Side-chain swaps in a minibinder against TsaE

Target, the tRNA threonylcarbamoyladenosine biosynthesis protein TsaE from Gloeobacterales: MLPKTGVEPLVIRGECQILLPSLETWQIILPDASSTLQLGEDLTRTCVCPAILLLDGNLGAGKTTCVQGIARAAGITGPVTSPTFALIQEYPEGDPALVHIDLYRLAPEAVRELWLEEFWEQQVLVAIEWAERLRYLPEDYLRLQLQFWDPEGRRAMFEATGPRSAAWLARLARHYC

Starting binder: RRRVRFPFGATFEIDDEEFMRYLEKQEELMEEYGVEPYDPDDYEVMQELIEFMREMQEERRRR

Co-folded model of the target and the binder:
Amino acid sequence: MLPKTGVEPLVIRGECQILLPSLETWQIILPDASSTLQLGEDLTRTCVCPAILLLDGNLGAGKTTCVQGIARAAGITGPVTSPTFALIQEYPEGDPALVHIDLYRLAPEAVRELWLEEFWEQQVLVAIEWAERLRYLPEDYLRLQLQFWDPEGRRAMFEATGPRSAAWLARLARHYC
Amino acid sequence: RRRVRFPFGATFEIDDEEFMRYLEKQEELMEEYGVEPYDPDDYEVMQELIEFMREMQEERRRR
């Protein structure tokens, strides 16, 4: 028997109403930037805080566009950009409150000095771009990897790492049935 | 309104107008220094941005 590989959920014929309590992996094709933005909105609408999202992907893969959707659904109306040199932006006015972290410009050995673990248990949604820089990972997070997909789309690949993220992913995937 | 945090403990609370000024200053410094991702000079840009933020906060306090 081949091991389960975490292959993306297939289109479920006649089973879209089946309630899945948890889901460990899932993927979807995003045909354009608008669909990446919508994915971010849906992530916010389905999360239960504390919630941690790790965003991986090459430069230009859509990570910040996804966070803009996250912020929009949280009711954040000001400009939302990657924090870049300002490594952490906190939006306490959001519902949920949002913490947006971008580790792009930080050498790995310097990440410890950010005290990022302070956020893990707060009642916020934490979105971390360039999360591979993290030396110290939280116990339960949802990972989203964005890849370029021919011709103008992206492939979004999700991996849940604990019971909270697995339940979150299941709720999210139901939006796409 | 938002809180912005840099490495080494520099933290600022700024409104949307102040954030737009920060973004403009960031773009100016990146062009001036010729900064690319992972450019070794990023630390210098970061330090100048922190100083800019401090001055902007002092400006607000004096109003």

The binder's first strand pairs with the target strand spanning Leu87 to Tyr91, while its helices cover target Pro79 and Phe85 and reach Arg105. Below, residues numbered up to 63 are the binder's, and higher numbers are the target's. All structures and outcomes are computed, and none has been measured. Each round modifies the incumbent, the best design so far.

Round 1 swaps Arg2 to Lys, Phe19 to Asp and Val45 to Leu, for a large predicted loss. No reliable complex emerges. Phe19 lies against Pro79 and Gln89 in the incumbent, so placing a carboxylate by the nonpolar proline ring is a plausible cause.

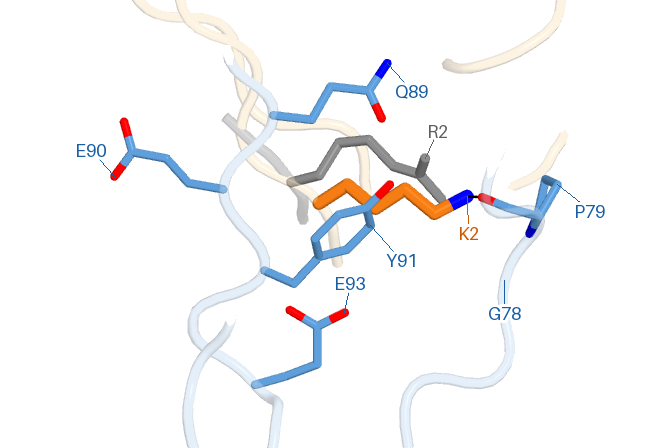
Arg2 to Lys near target Pro79, Tyr91 and Glu93, with the old side chain gray, the new one orange and target residues blue. The close-ups each come from a single predicted structure, whose polar contacts are dashed; only those that persist from model to model count as bonds in the text.

Round 2 tries Arg3 to Lys, Phe6 to Tyr and Glu36 to Gln, and predicted binding hardly changes. Lys3 keeps the backbone pairing with Glu90 without the salt bridge, Tyr6 still covers Phe85 and Ala86, and Gln36 stays peripheral. The swaps are not kept.

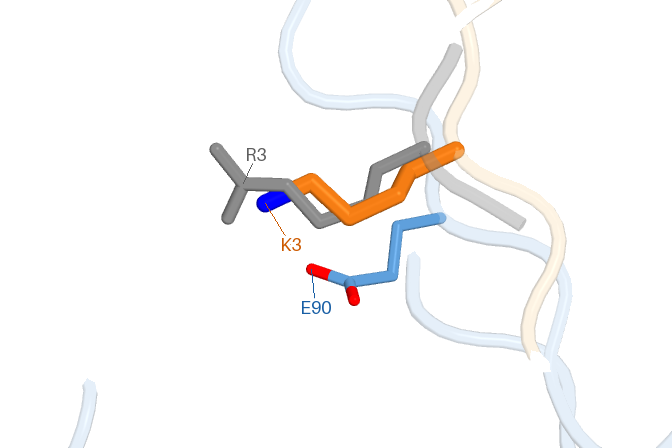
Arg3 to Lys beside target Glu90.

In round 3, Phe6 to Trp and Asp16 to Gly are predicted to weaken binding greatly. The binder cannot be placed with confidence. The larger ring may crowd Phe85 and Ala86, or glycine may loosen the helix beside Pro79.

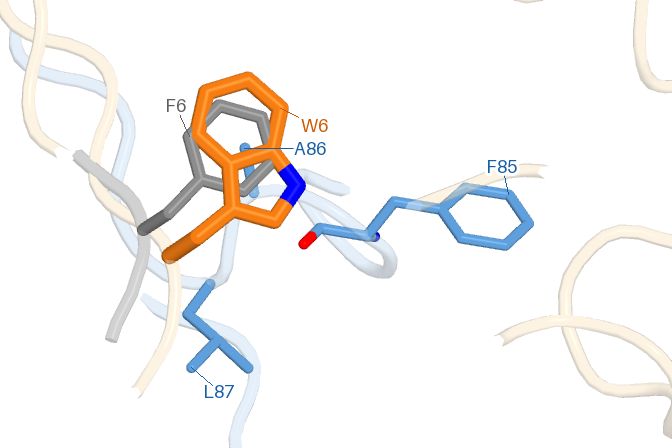
Phe6 to Trp near target Phe85, Ala86 and Leu87.

Round 4, with Arg5 to Lys, Met46 to Leu and Leu49 to Met, is far inferior by the score. In the incumbent, Arg5 forms salt bridges with Glu90 and Glu118, and the other two border Phe85. Without a dependable pose, contacts cannot explain why such conservative swaps cost so much.

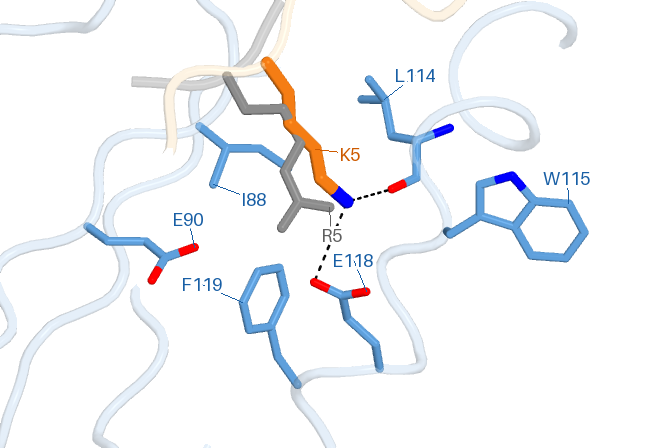
Arg5 to Lys near target Ile88, Glu90 and Glu118.

Round 5 combines Arg1 to Lys, Val4 to Ser and Gln26 to Met, and is predicted to bind much worse. Its placement is uncertain. Losing valine's nonpolar contact with Ala86, or the amide that hydrogen-bonds to Thr84, may contribute.

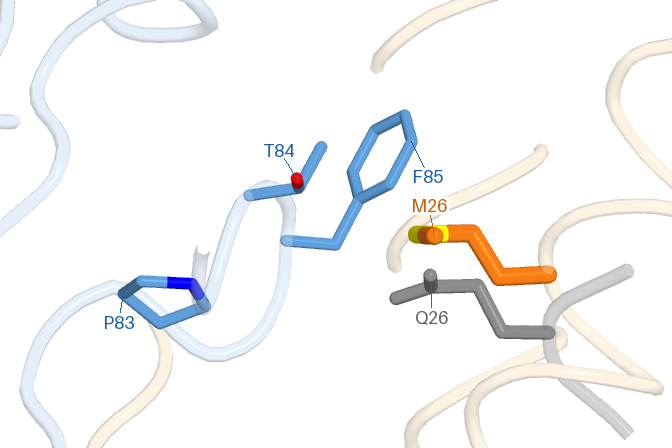
Gln26 to Met near target Pro83, Thr84 and Phe85.

Round 6 combines Arg1 to Met, Arg2 to Lys and Arg5 to Thr, and is predicted to bind better, becoming the incumbent. Met1 only grazes Pro92. Lys2 stays against Tyr91, trading arginine's hydrogen bonds for a salt bridge to Glu93. Thr5 gives up its predecessor's salt bridges but retains backbone pairing with Leu87 and Ile88. Threonine's preference for strands may help, though no swap is tested alone.

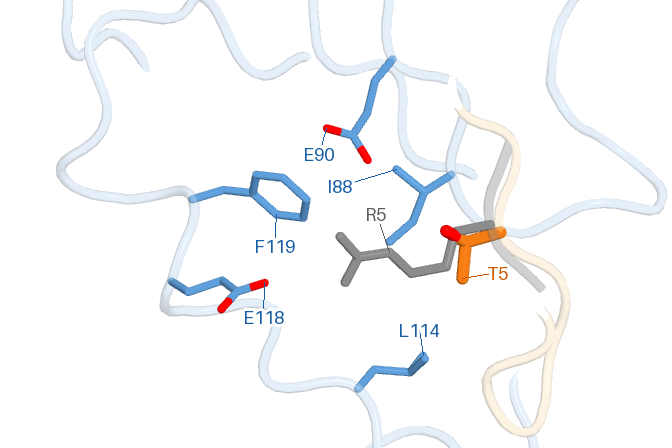
Arg5 to Thr near target Ile88, Glu90 and Glu118.

In round 7, Phe19 to Trp and Leu23 to Ile are predicted to strengthen binding, and both carry forward. Trp19 keeps phenylalanine's contacts with Gln89 and Tyr91, and also rests on Pro79 and hydrogen-bonds to its backbone. The indole, a broad ring with an NH donor, probably suits this mixed surface. Ile23 contacts Pro79 as leucine does, while nearby Tyr22 gains a hydrogen bond to Gln89.

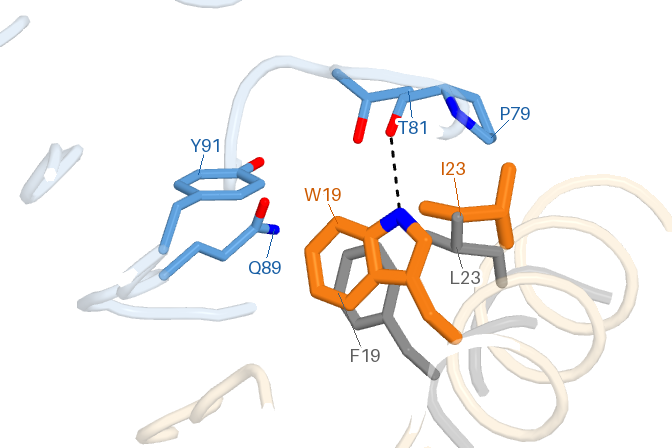
Phe19 to Trp and Leu23 to Ile near target Pro79, Gln89 and Tyr91.

Round 8 swaps Ile14 to Leu, Met20 to Val, Asp42 to Trp and Val45 to Ala, for a predicted gain that makes it the incumbent. Trp42 replaces a salt bridge to Arg105 with packing against both Arg105 and Phe85. The smaller Ala45, still touching Phe85, may make room for it. Val20 maintains contact with Pro79, and position 14 has no lasting target contact before or after.

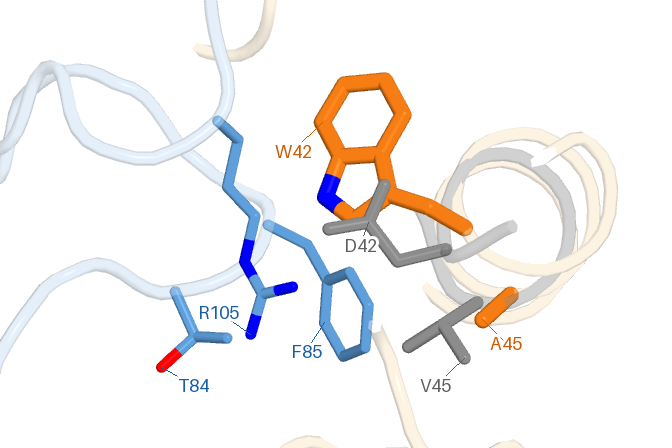
Asp42 to Trp and Val45 to Ala near target Phe85 and Arg105, with the old binder laid onto the new pose.

Round 9, with Phe6 to Arg, Val20 to Ala and Tyr22 to Phe, is predicted to bind much more weakly. Arg6 leaves Phe85 and Ala86, Ala20 scarcely reaches Pro79, and Phe22 lacks the hydroxyl that bonds to Gln89. Thr5 also loses its pairing with Leu87, suggesting a loosened strand.

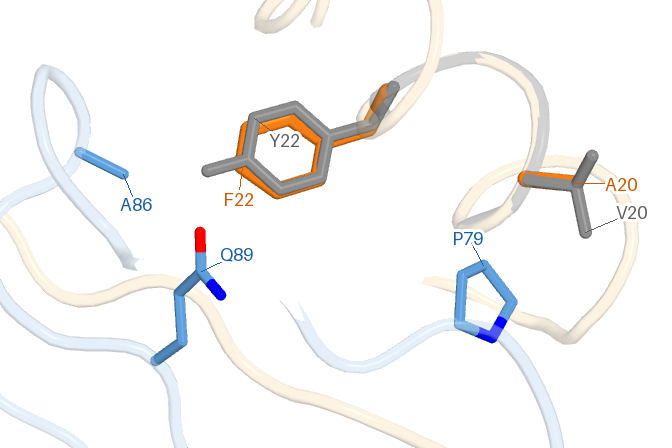
Tyr22 to Phe and Val20 to Ala near target Pro79, Ala86 and Gln89.

Round 10 tries Thr5 to Val, Trp19 to Arg, Val35 to Asp and Tyr38 to Val. The predicted loss is large. Val5 preserves the strand pairing, but Arg19, despite bonding to the target backbone, loses tryptophan's packing on Pro79, Gln89 and Tyr91. Asp35 and Val38 merely brush Arg105, giving up contacts that include Phe85 and Leu106, respectively. Lost packing is a likely cause.

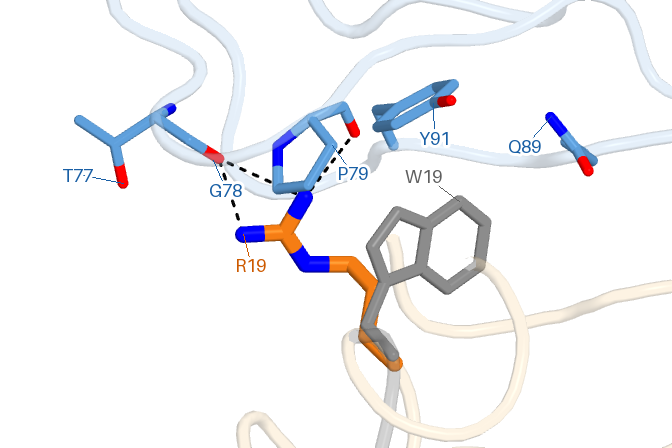
Trp19 to Arg near target Thr77, Pro79, Gln89 and Tyr91.

In round 11, Met1 to Val, Ile23 to Leu and Met46 to Tyr give a design inferior by the score. Each position keeps its partners, so the effect may be indirect: Leu29 leaves Phe85, and Gln26 loses a hydrogen bond to the Ser82 backbone.

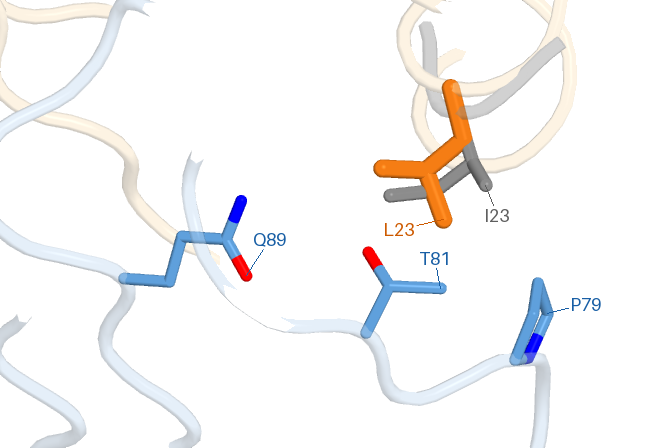
Ile23 to Leu near target Pro79, Thr81 and Gln89.

Round 12 swaps Phe6 to Asp, Trp19 to Ile, Ile23 to Val and Val35 to His, and is predicted to bind far worse. No trustworthy pose results, plausibly because aromatic cover is removed from Phe85 and Pro79 at once.

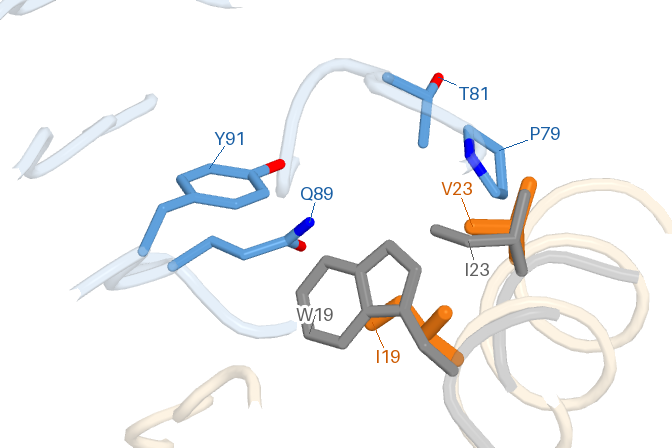
Trp19 to Ile and Ile23 to Val near target Pro79, Gln89 and Tyr91.

In round 13, Lys2 to Arg and Val35 to Pro leave predicted binding about level, and the incumbent stands. Arg2 reproduces lysine's contacts, including the Glu93 salt bridge. Pro35 loses valine's hold on Phe85 and Arg105, and Tyr38 its bond to the Leu106 backbone, so these appear dispensable.

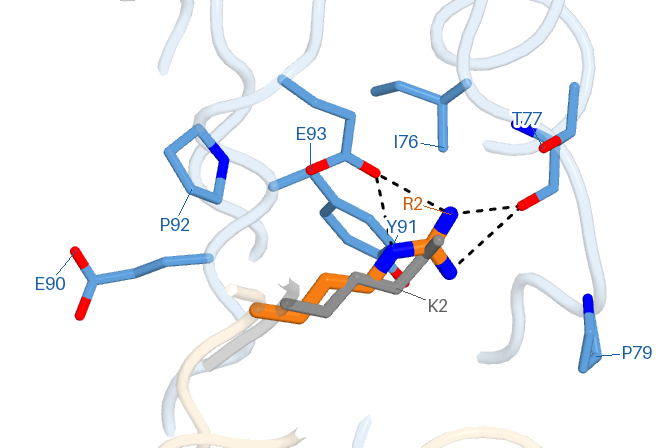
Lys2 to Arg near target Thr77, Tyr91 and Glu93.

Round 14, with Met1 to Leu, Met30 to Tyr, Val35 to Ser and Glu36 to Lys, is roughly equal by the score and is not retained. Leu1 remains marginal, and Tyr30 covers Thr84 and Phe85 as methionine does. Backbone hydrogen bonds from Ser35 to Tyr104 and Lys36 to Arg105 may offset valine's lost contacts.

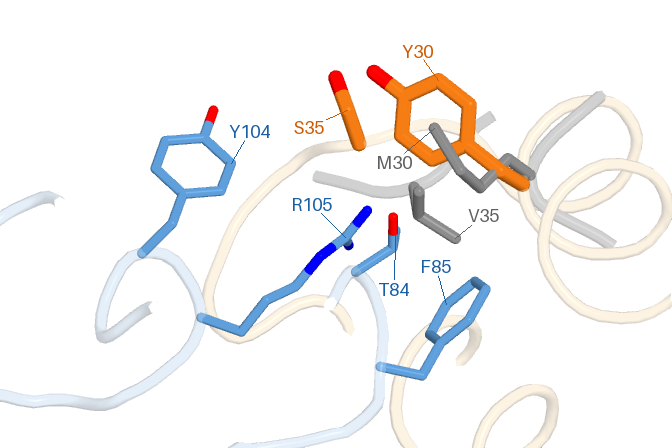
Val35 to Ser and Met30 to Tyr near target Thr84, Phe85, Tyr104 and Arg105.

In round 15, Pro7 to Phe, Trp19 to Asn, Met30 to Asn and Tyr38 to Gln are predicted to weaken binding sharply. The complex is unresolved. Polar amides probably replace the large packing side chains poorly, and phenylalanine may not fit proline's place against Leu87.

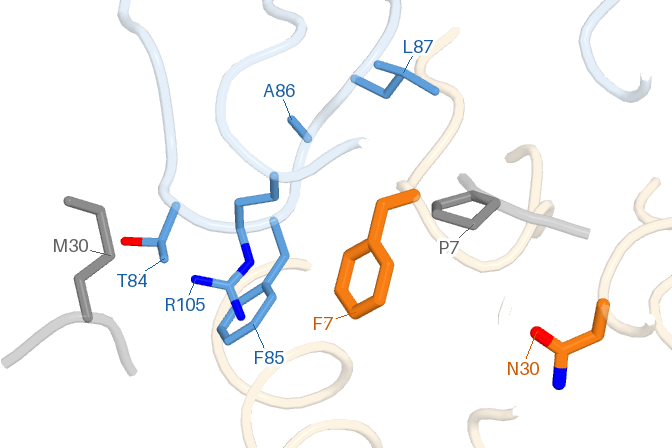
Pro7 to Phe and Met30 to Asn near target Thr84, Phe85 and Leu87.

Round 16 tries Tyr22 to Gln, Glu36 to Lys and Tyr38 to Leu, and is far inferior by the score. Gln22 hardly reaches Gln89, and Leu38 loses tyrosine's contacts with Leu106, Ala107 and Arg133. Because Lys36 is tolerated in round 14, the missing tyrosines are the likelier cause.

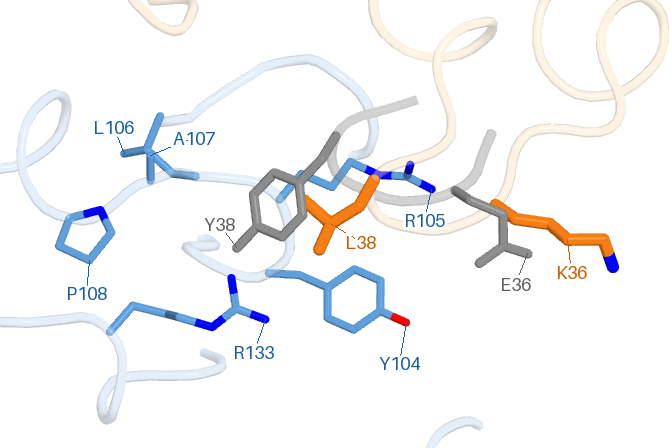
Tyr38 to Leu and Glu36 to Lys near target Arg105, Leu106, Ala107 and Arg133.

The best design comes from round 8, carries the swaps of rounds 6 to 8, and is predicted to bind far more tightly than the start: MKRVTFPFGATFELDDEEWVRYIEKQEELMEEYGVEPYDPDWYEAMQELIEFMREMQEERRRR

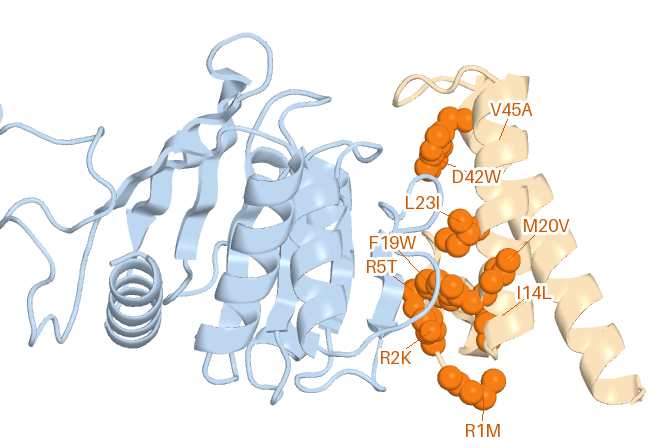
The final complex, with the target pale blue, the binder pale orange and side chains that differ from the start as orange spheres.

The predictions favor a binder strand paired with target Leu87, Ile88 and Glu90, with Lys or Arg at position 2 facing Glu93, Thr at 5, and Phe or Tyr at 6. Around target Pro79 and Gln89, they favor Trp19 and Tyr22, which both pack and hydrogen-bond, flanked by nonpolar Val20 and Ile23. Target Phe85 suits a largely nonpolar enclosure that includes bulky Trp42 and small Ala45, while Tyr38 reaches Leu106, Ala107 and Arg133.

Positions 1, 35 and 36 accept some variety. The predictions disfavor charges at 6 or 19 and removal of the tyrosines at 22 and 38, and even conservative swaps can accompany large losses. Since every round combines swaps, these preferences remain inferences.